Scientist: How do you grip a helical surface where hydrocarbon and aromatic side chains lie among charged ones? That is the problem posed by this site on PhoU, a phosphate-transport accessory protein from Gammaproteobacteria.

The target sequence is MSLESLGRHTVQMLHDVLDAFARMDLDEAVRIYREDKKVDQEYEGIVRQLMTYMMEDSRTIPSVLTALFCARSIERIGDRCQNICEYIFYFVKGQDFRHVGGDELDKLLAGKDPKE

The starting minibinder is SRKEFQLAAIYEVGLGIYDSLVLIREMFAAKIESGSLSPKKEKKFKKYYDDVDDNLTEINKILGRIKKGELKGIAEELSKLAKKVFKLNKKVQ

Co-folded model of the target and the binder:
């Protein structure tokens, strides 16, 4: 996934999450939260690749720094998508997932009924 | 309350957009100061730098409106600014 594709996906996710937030749409929030996990992994892969380029050839430092800052600016927007999803989860389900482990959130996102 | 919750959440989005614009402005400034740009490209990047400043002014106004309790229409304005962030990000490379 390229830096351009990462940016396009992140802006679309923000648009979608703000729309879901206006409607308190839990199903859409779950979808966006899962999509954000994929985008987070891709961002981390891009950063590692850029760091490797810079370490292997110092002549790449100016272009790598530009690309890193571009990736960072996109990541700043993406972080807010996840926070909005968690706010929707809290508002709809009445639970604060910011202080619980990822396992409990994963169970909620899977839609599992613990009694049935 | 629900409105206080929504205002806090939407304010966080605005801060993310603000932070992104600050980073992009720094990147344009660094490119201009490097002395490596052709005169034509330097003039274009100075224009982009000014565009980032305009968007920083706009996001600061939106953040102030959220602090005053305004919620209606804010999400659409933030979404439009995020698209501008993406476009400017592409210009700086």
């Amino acid at each position: 996934m390229s830096l351009e594709s990462l940016g396009r996906h992140t802006v679309q996710m923000l648009h979608d999450v703000l729309d879901a937030f206006a409607r308190m749409d839990l199903d859409e929030a779950v979808r966006i939260y899962r999509e954000d996990k994929k985008v987070d992994q891709e961002y981390e892969g891009i950063v590692r690749q850029l760091m490797t380029y810079m370490m292997e050839d110092s002549r790449t430092i100016p272009s790598v720094l530009t690309a890193l800052f571009c990736a960072r600016s996109i990541e700043r927007i993406g972080d807010r998508c996840q926070n909005i999803c968690e706010y929707i989860f809290y508002f709809v389900k009445g639970q604060d997932f910011r202080h619980v482990g990822g396992d409990e959130l994963d169970k909620l996102l899977a839609g599992k009924d613990p009694k049935e | 309350s629900r409105k206080e919750f929504q205002l806090a959440a939407i304010y966080e989005v605005g801060l993310g957009i603000y932070d992104s614009l600050v980073l992009i402005r720094e990147m344009f400034a660094a490119k201009i100061e490097s002395g490596s740009l052709s005169p034509k490209k330097e003039k274009k990047f100075k224009k982009y730098y000014d565009d980032v400043d305009d968007n920083l002014t706009e996001i600061n106004k939106i953040l102030g409106r959220i602090k005053k309790g305004e919620l209606k229409g804010i999400a659409e304005e933030l979404s439009k600014l995020a698209k501008k962030v993406f476009k400017l990000n592409k210009k700086v490379q």

Colleague: The binder lays its first and third helices against the site. Every structure and outcome here is computed, so effects on binding are predictions rather than measurements.

Scientist: Take K31I/Q93R. Binder Lys31 hydrogen-bonds to target Thr66, while Gln93 grazes target Leu3, Thr66 and Cys70. How does the thermodynamic favourability of binding change?

Colleague: It is predicted to go down, and no reliable pose emerges. Isoleucine cannot make that side-chain hydrogen bond, but either substitution could be responsible.

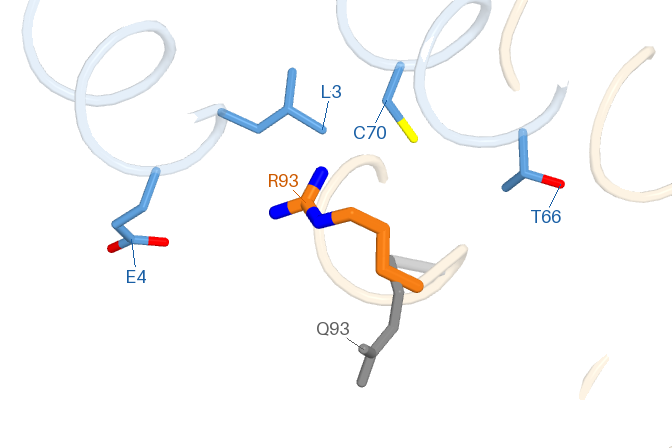
Q93R near target Leu3, Glu4, Thr66 and Cys70, with the old side chain gray, the new one orange and target residues blue. In every panel, a dashed line is a polar contact in that particular model; only those that persist from model to model count as bonds in the text.

Scientist: Binder Phe5 rests against target Tyr87, Tyr90 and Phe91. Is binding impaired by F5D?

Colleague: No, it's predicted to be preserved. Aspartate keeps only Tyr87, and binder Ile10 picks up target Phe21. The aromatic ring seems dispensable.

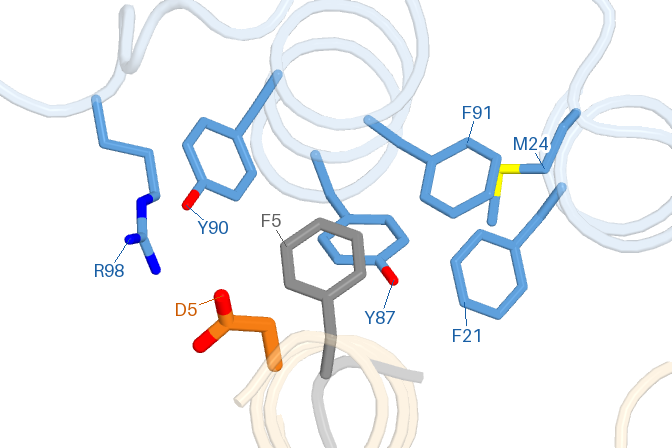
F5D with target Tyr87, Tyr90 and Phe91.

Scientist: F5W/D19E changes the same ring, plus binder Asp19, which brushes target Arg76. How's binding affected?

Colleague: It isn't, really, in the prediction. Tryptophan meets target Tyr90 and Phe91, and glutamate forms salt bridges with target Arg76 and Arg80. The new charge pairs bring no net gain, so the parent sequence stays.

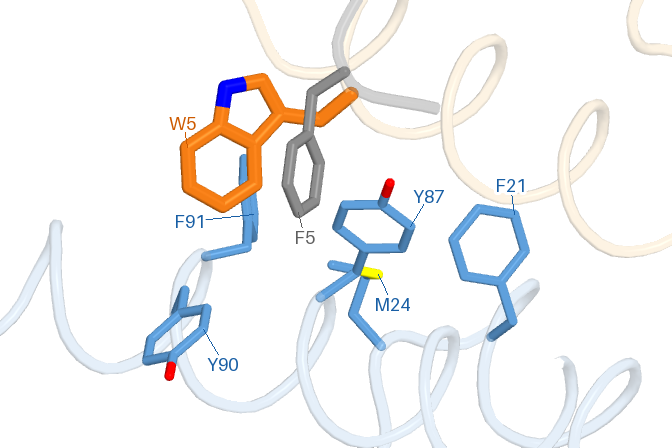
F5W with target Tyr87, Tyr90 and Phe91.

Scientist: Binder Asn89, in helix three, touches target Cys70 and Ile74 and hydrogen-bonds to Ser73 and the Cys70 backbone. What does N89Q do to the favourability of binding?

Colleague: The model lowers it and cannot place the binder with confidence. An extra methylene may push the amide out of register with its partners.

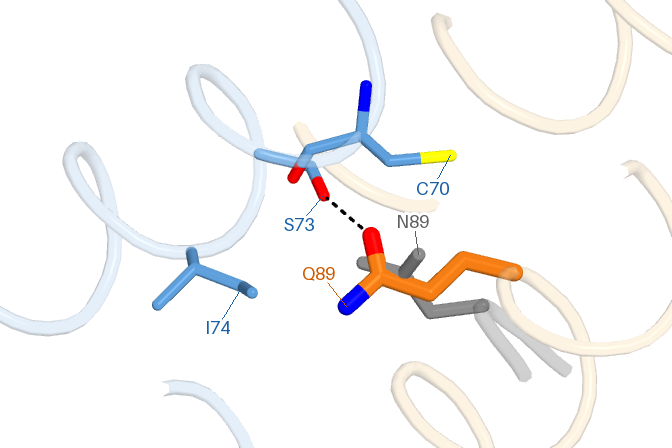
N89Q with target Cys70, Ser73 and Ile74.

Scientist: Binder Gly16 lies loosely by target Arg76, Ile77 and Arg80, and binder Ser79 by target His15 and Leu18. Does G16A/S79V impair binding?

Colleague: Not at all; it's predicted to be enhanced, and this candidate becomes the parent sequence. Alanine contacts target Arg80, and valine sits against target Leu14 and His15. Small nonpolar groups probably fill spare room, and alanine favours helices, though the two effects can't be separated.

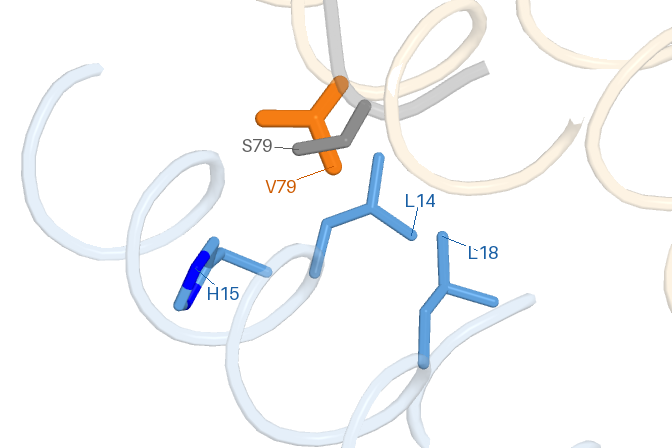
S79V with target Leu14, His15 and Leu18.

Scientist: Binder Ala82 skims target Val11, Leu14 and Ile77, and Asn89 still bonds to target Cys70 and Ser73. How does binding respond to A82I/N89D?

Colleague: Very negatively in the model, with no dependable pose. Isoleucine may crowd the interface, or aspartate may bury a charge while removing a hydrogen-bond donor.

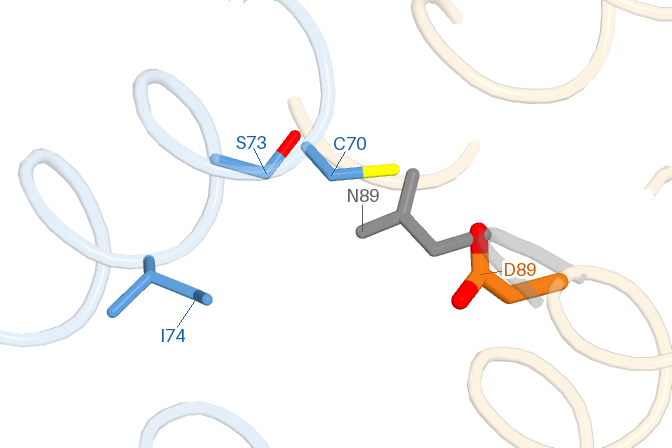
N89D with target Cys70, Ser73 and Ile74.

Scientist: Binder Lys90 now forms a salt bridge with target Glu4. Does K90L make binding more or less favourable?

Colleague: More, by prediction, so it is carried forward. Leucine lies against Glu4 without pairing charges. An exposed salt bridge may be worth little in water, whereas leucine can cover the glutamate's methylenes.

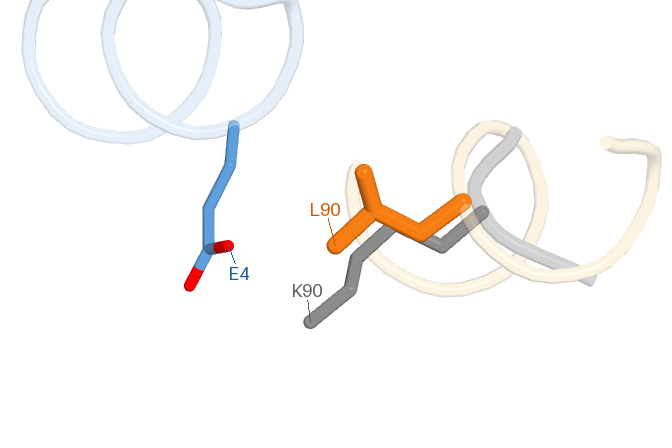
K90L beside target Glu4.

Scientist: Binder Phe5 touches target Tyr87 and Phe91, and binder Met27 spans target Thr66, Phe69 and Cys70. Is binding impaired by F5R/M27K?

Colleague: Yes, severely, the model suggests. Arginine hardly reaches the target's aromatic rings, and lysine retains only Phe69. Both put positive charge by largely nonpolar surfaces, which plausibly costs hydration with little return.

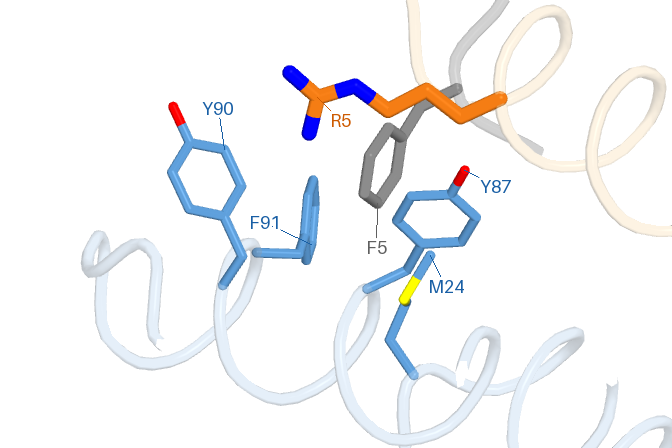
F5R with target Met24, Tyr87, Tyr90 and Phe91.

Scientist: Binder Gln6 touches target Phe21 and Met24 and hydrogen-bonds to the Phe21 backbone. Binder Ala16 now just brushes target Arg76, Ile77 and Arg80. How's binding affected by Q6I/A16W?

Colleague: It is predicted to suffer greatly, and the pose becomes uncertain. Isoleucine forfeits the hydrogen bond, and tryptophan may be too large for alanine's space.

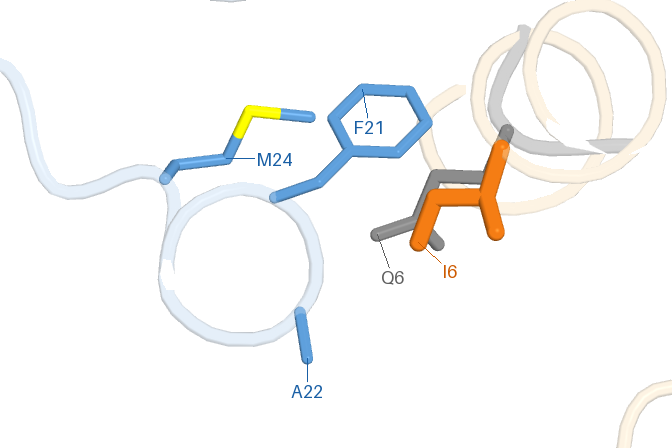
Q6I laid onto the earlier design's pose, with target Phe21, Ala22 and Met24.

Scientist: Binder Ala8 has no lasting contact with the target. How does A8R affect the favourability of binding?

Colleague: It is essentially unaffected in the calculation. Arginine finds no steady partner either, so the parent sequence stands.

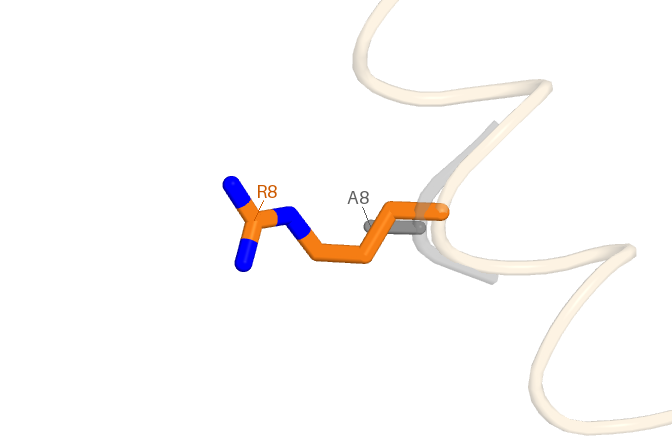
A8R, with no target residue close enough to draw.

Scientist: Binder Phe5 still leans on target Tyr87 and Phe91. Does F5Q impair binding?

Colleague: No, predicted binding improves, and glutamine is kept. It only grazes Tyr87, so the contacts don't explain the gain.

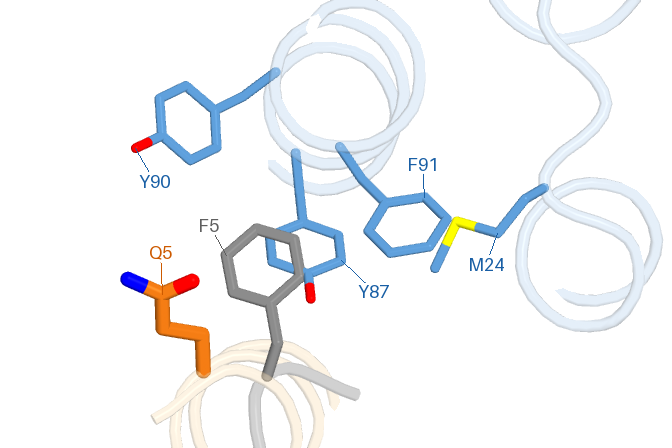
F5Q with target Met24, Tyr87, Tyr90 and Phe91.

Scientist: Binder Lys83 touches target Val11, while Asn89 touches target Cys70 and hydrogen-bonds to Ser73. How's binding affected by K83E/N89M?

Colleague: Positively, in the model, giving a new parent sequence. Glutamate keeps Val11, and methionine settles against target Cys70 and Ile74. A flexible nonpolar chain may suit that patch better than the glutamine or aspartate did, though K83E could also contribute.

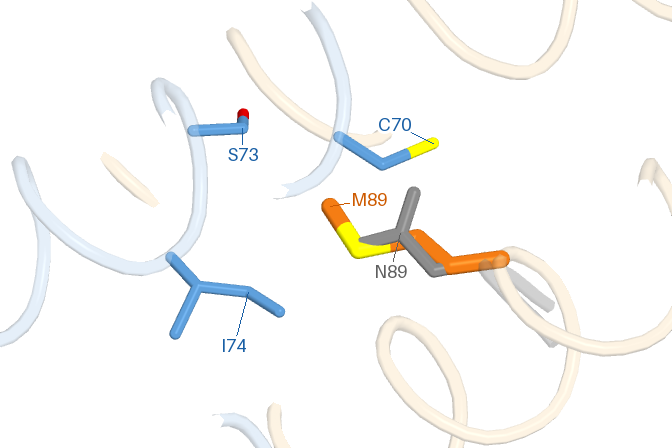
N89M with target Cys70, Ser73 and Ile74.

Scientist: Binder Ala9 meets target Phe21 and Tyr87, and binder Gln93 now meets target Leu3 and Ala67. Does A9L/Q93D shift the favourability of binding?

Colleague: Not appreciably, by prediction, so it isn't adopted. Leucine adds target Asn83 and Ile84, while aspartate only skims target Ser63 and Thr66. A gain and a loss may cancel.

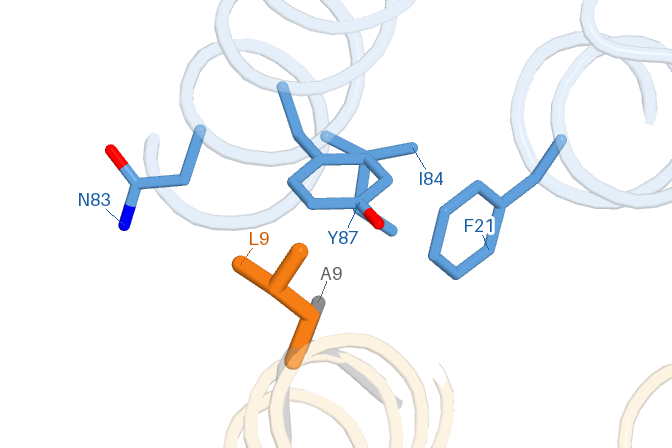
A9L with target Phe21, Asn83, Ile84 and Tyr87.

Scientist: Binder Gln5 now contacts target Phe91, and binder Glu83 contacts target Val11. Is binding impaired by Q5R/E83P?

Colleague: Yes, predicted binding falls sharply. Arginine moves to target Tyr87 and Tyr90, and proline keeps Val11, but binder Val79 loses target Leu14. Proline lacks a backbone NH and probably distorts helix three, though arginine may share the blame.

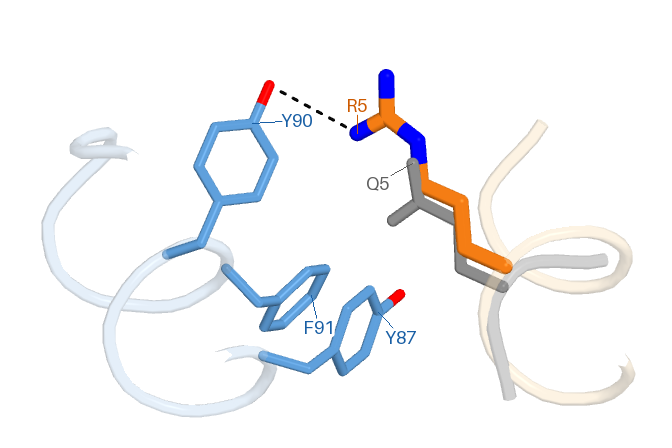
Q5R with target Tyr87, Tyr90 and Phe91.

Scientist: Binder Ser20 lightly touches target Ser73 and Ile77, and Met27 covers target Thr66, Phe69 and Cys70. What does S20G/M27I do to binding?

Colleague: Little, according to the model, and the parent sequence remains. Glycine grazes Ser73, and isoleucine holds only Thr66. Nonpolar bulk there may suffice despite the shorter reach.

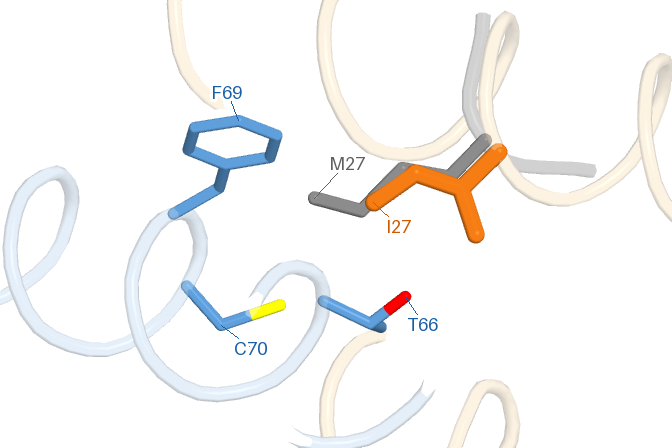
M27I with target Thr66, Phe69 and Cys70.

Scientist: Binder Glu58, in helix two, makes no persistent target contact. How does the favourability of binding respond to E58D?

Colleague: The predicted value is about the same. Aspartate keeps the charge and likewise stays clear of the target, so nothing is carried forward.

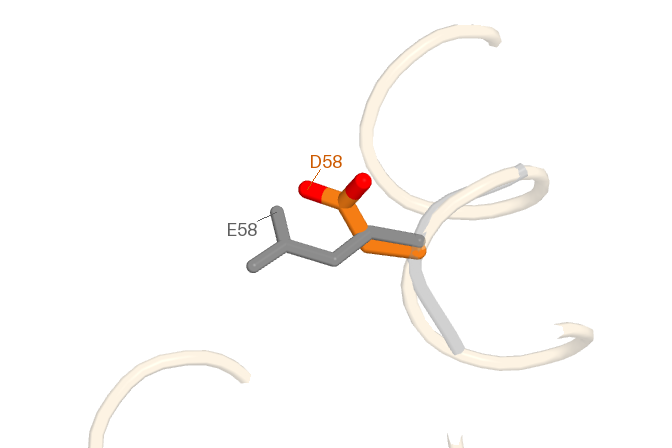
E58D, with no target residue near enough to show.

Scientist: Binder Met27 lies across target Thr66, Phe69 and Cys70, and binder Leu90 against target Glu4. Does M27A/L90K impair binding?

Colleague: Yes, heavily, in the prediction. Alanine scarcely reaches Thr66, and lysine restores the Glu4 salt bridge. Shrinking methionine probably uncovers the patch, while L90K undoes an earlier gain.

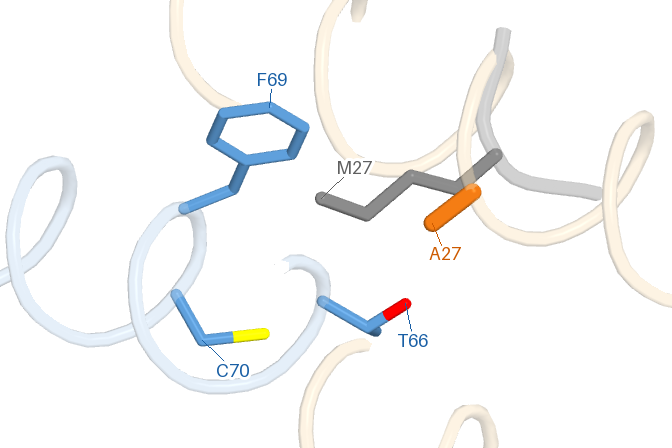
M27A with target Thr66, Phe69 and Cys70.

Scientist: Which design comes out best?

Colleague: The one carrying F5Q/G16A/S79V/K83E/N89M/K90L. It has a confidently modelled interface and is predicted to bind far better than the start.

Its sequence is SRKEQQLAAIYEVGLAIYDSLVLIREMFAAKIESGSLSPKKEKKFKKYYDDVDDNLTEINKILGRIKKGELKGIAEELVKLAEKVFKLMLKVQ

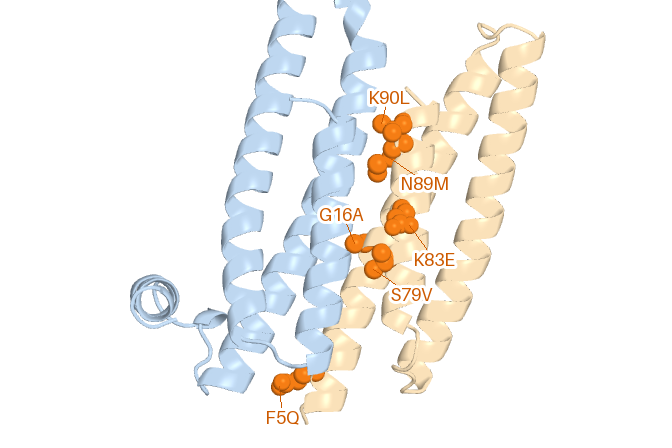
The final complex, with the target pale blue, the binder pale orange and side chains that differ from the start as orange spheres.

Scientist: So what does this target want from a binder?

Colleague: The predictions favour mostly nonpolar packing from two helices. In the binder's first helix, Gln6, Ala9 and Ile10 gather around target Phe21, Val13 meets target Leu14 and Arg80, and Leu23 and Met27 cover target Phe69. Position 27 seems to need nonpolar bulk, position 16 something small, and position 5 does best with neutral, polar glutamine.

In the third helix, the predictions favour valine at 79 against target Leu14 and His15, methionine at 89 against target Cys70 and Ile74, and leucine at 90 by target Glu4. Binder Phe86, never varied, lies over target Glu4, Gly7 and Arg8.

They disfavour glutamine at binder position 89 and give no sign that extra salt bridges help. With less certainty, since these substitutions come in pairs, they argue against arginine at 5, lysine or alanine at 27, bulk at 16 or 82, aspartate at 89, proline at 83, and giving up Gln6 or Lys31.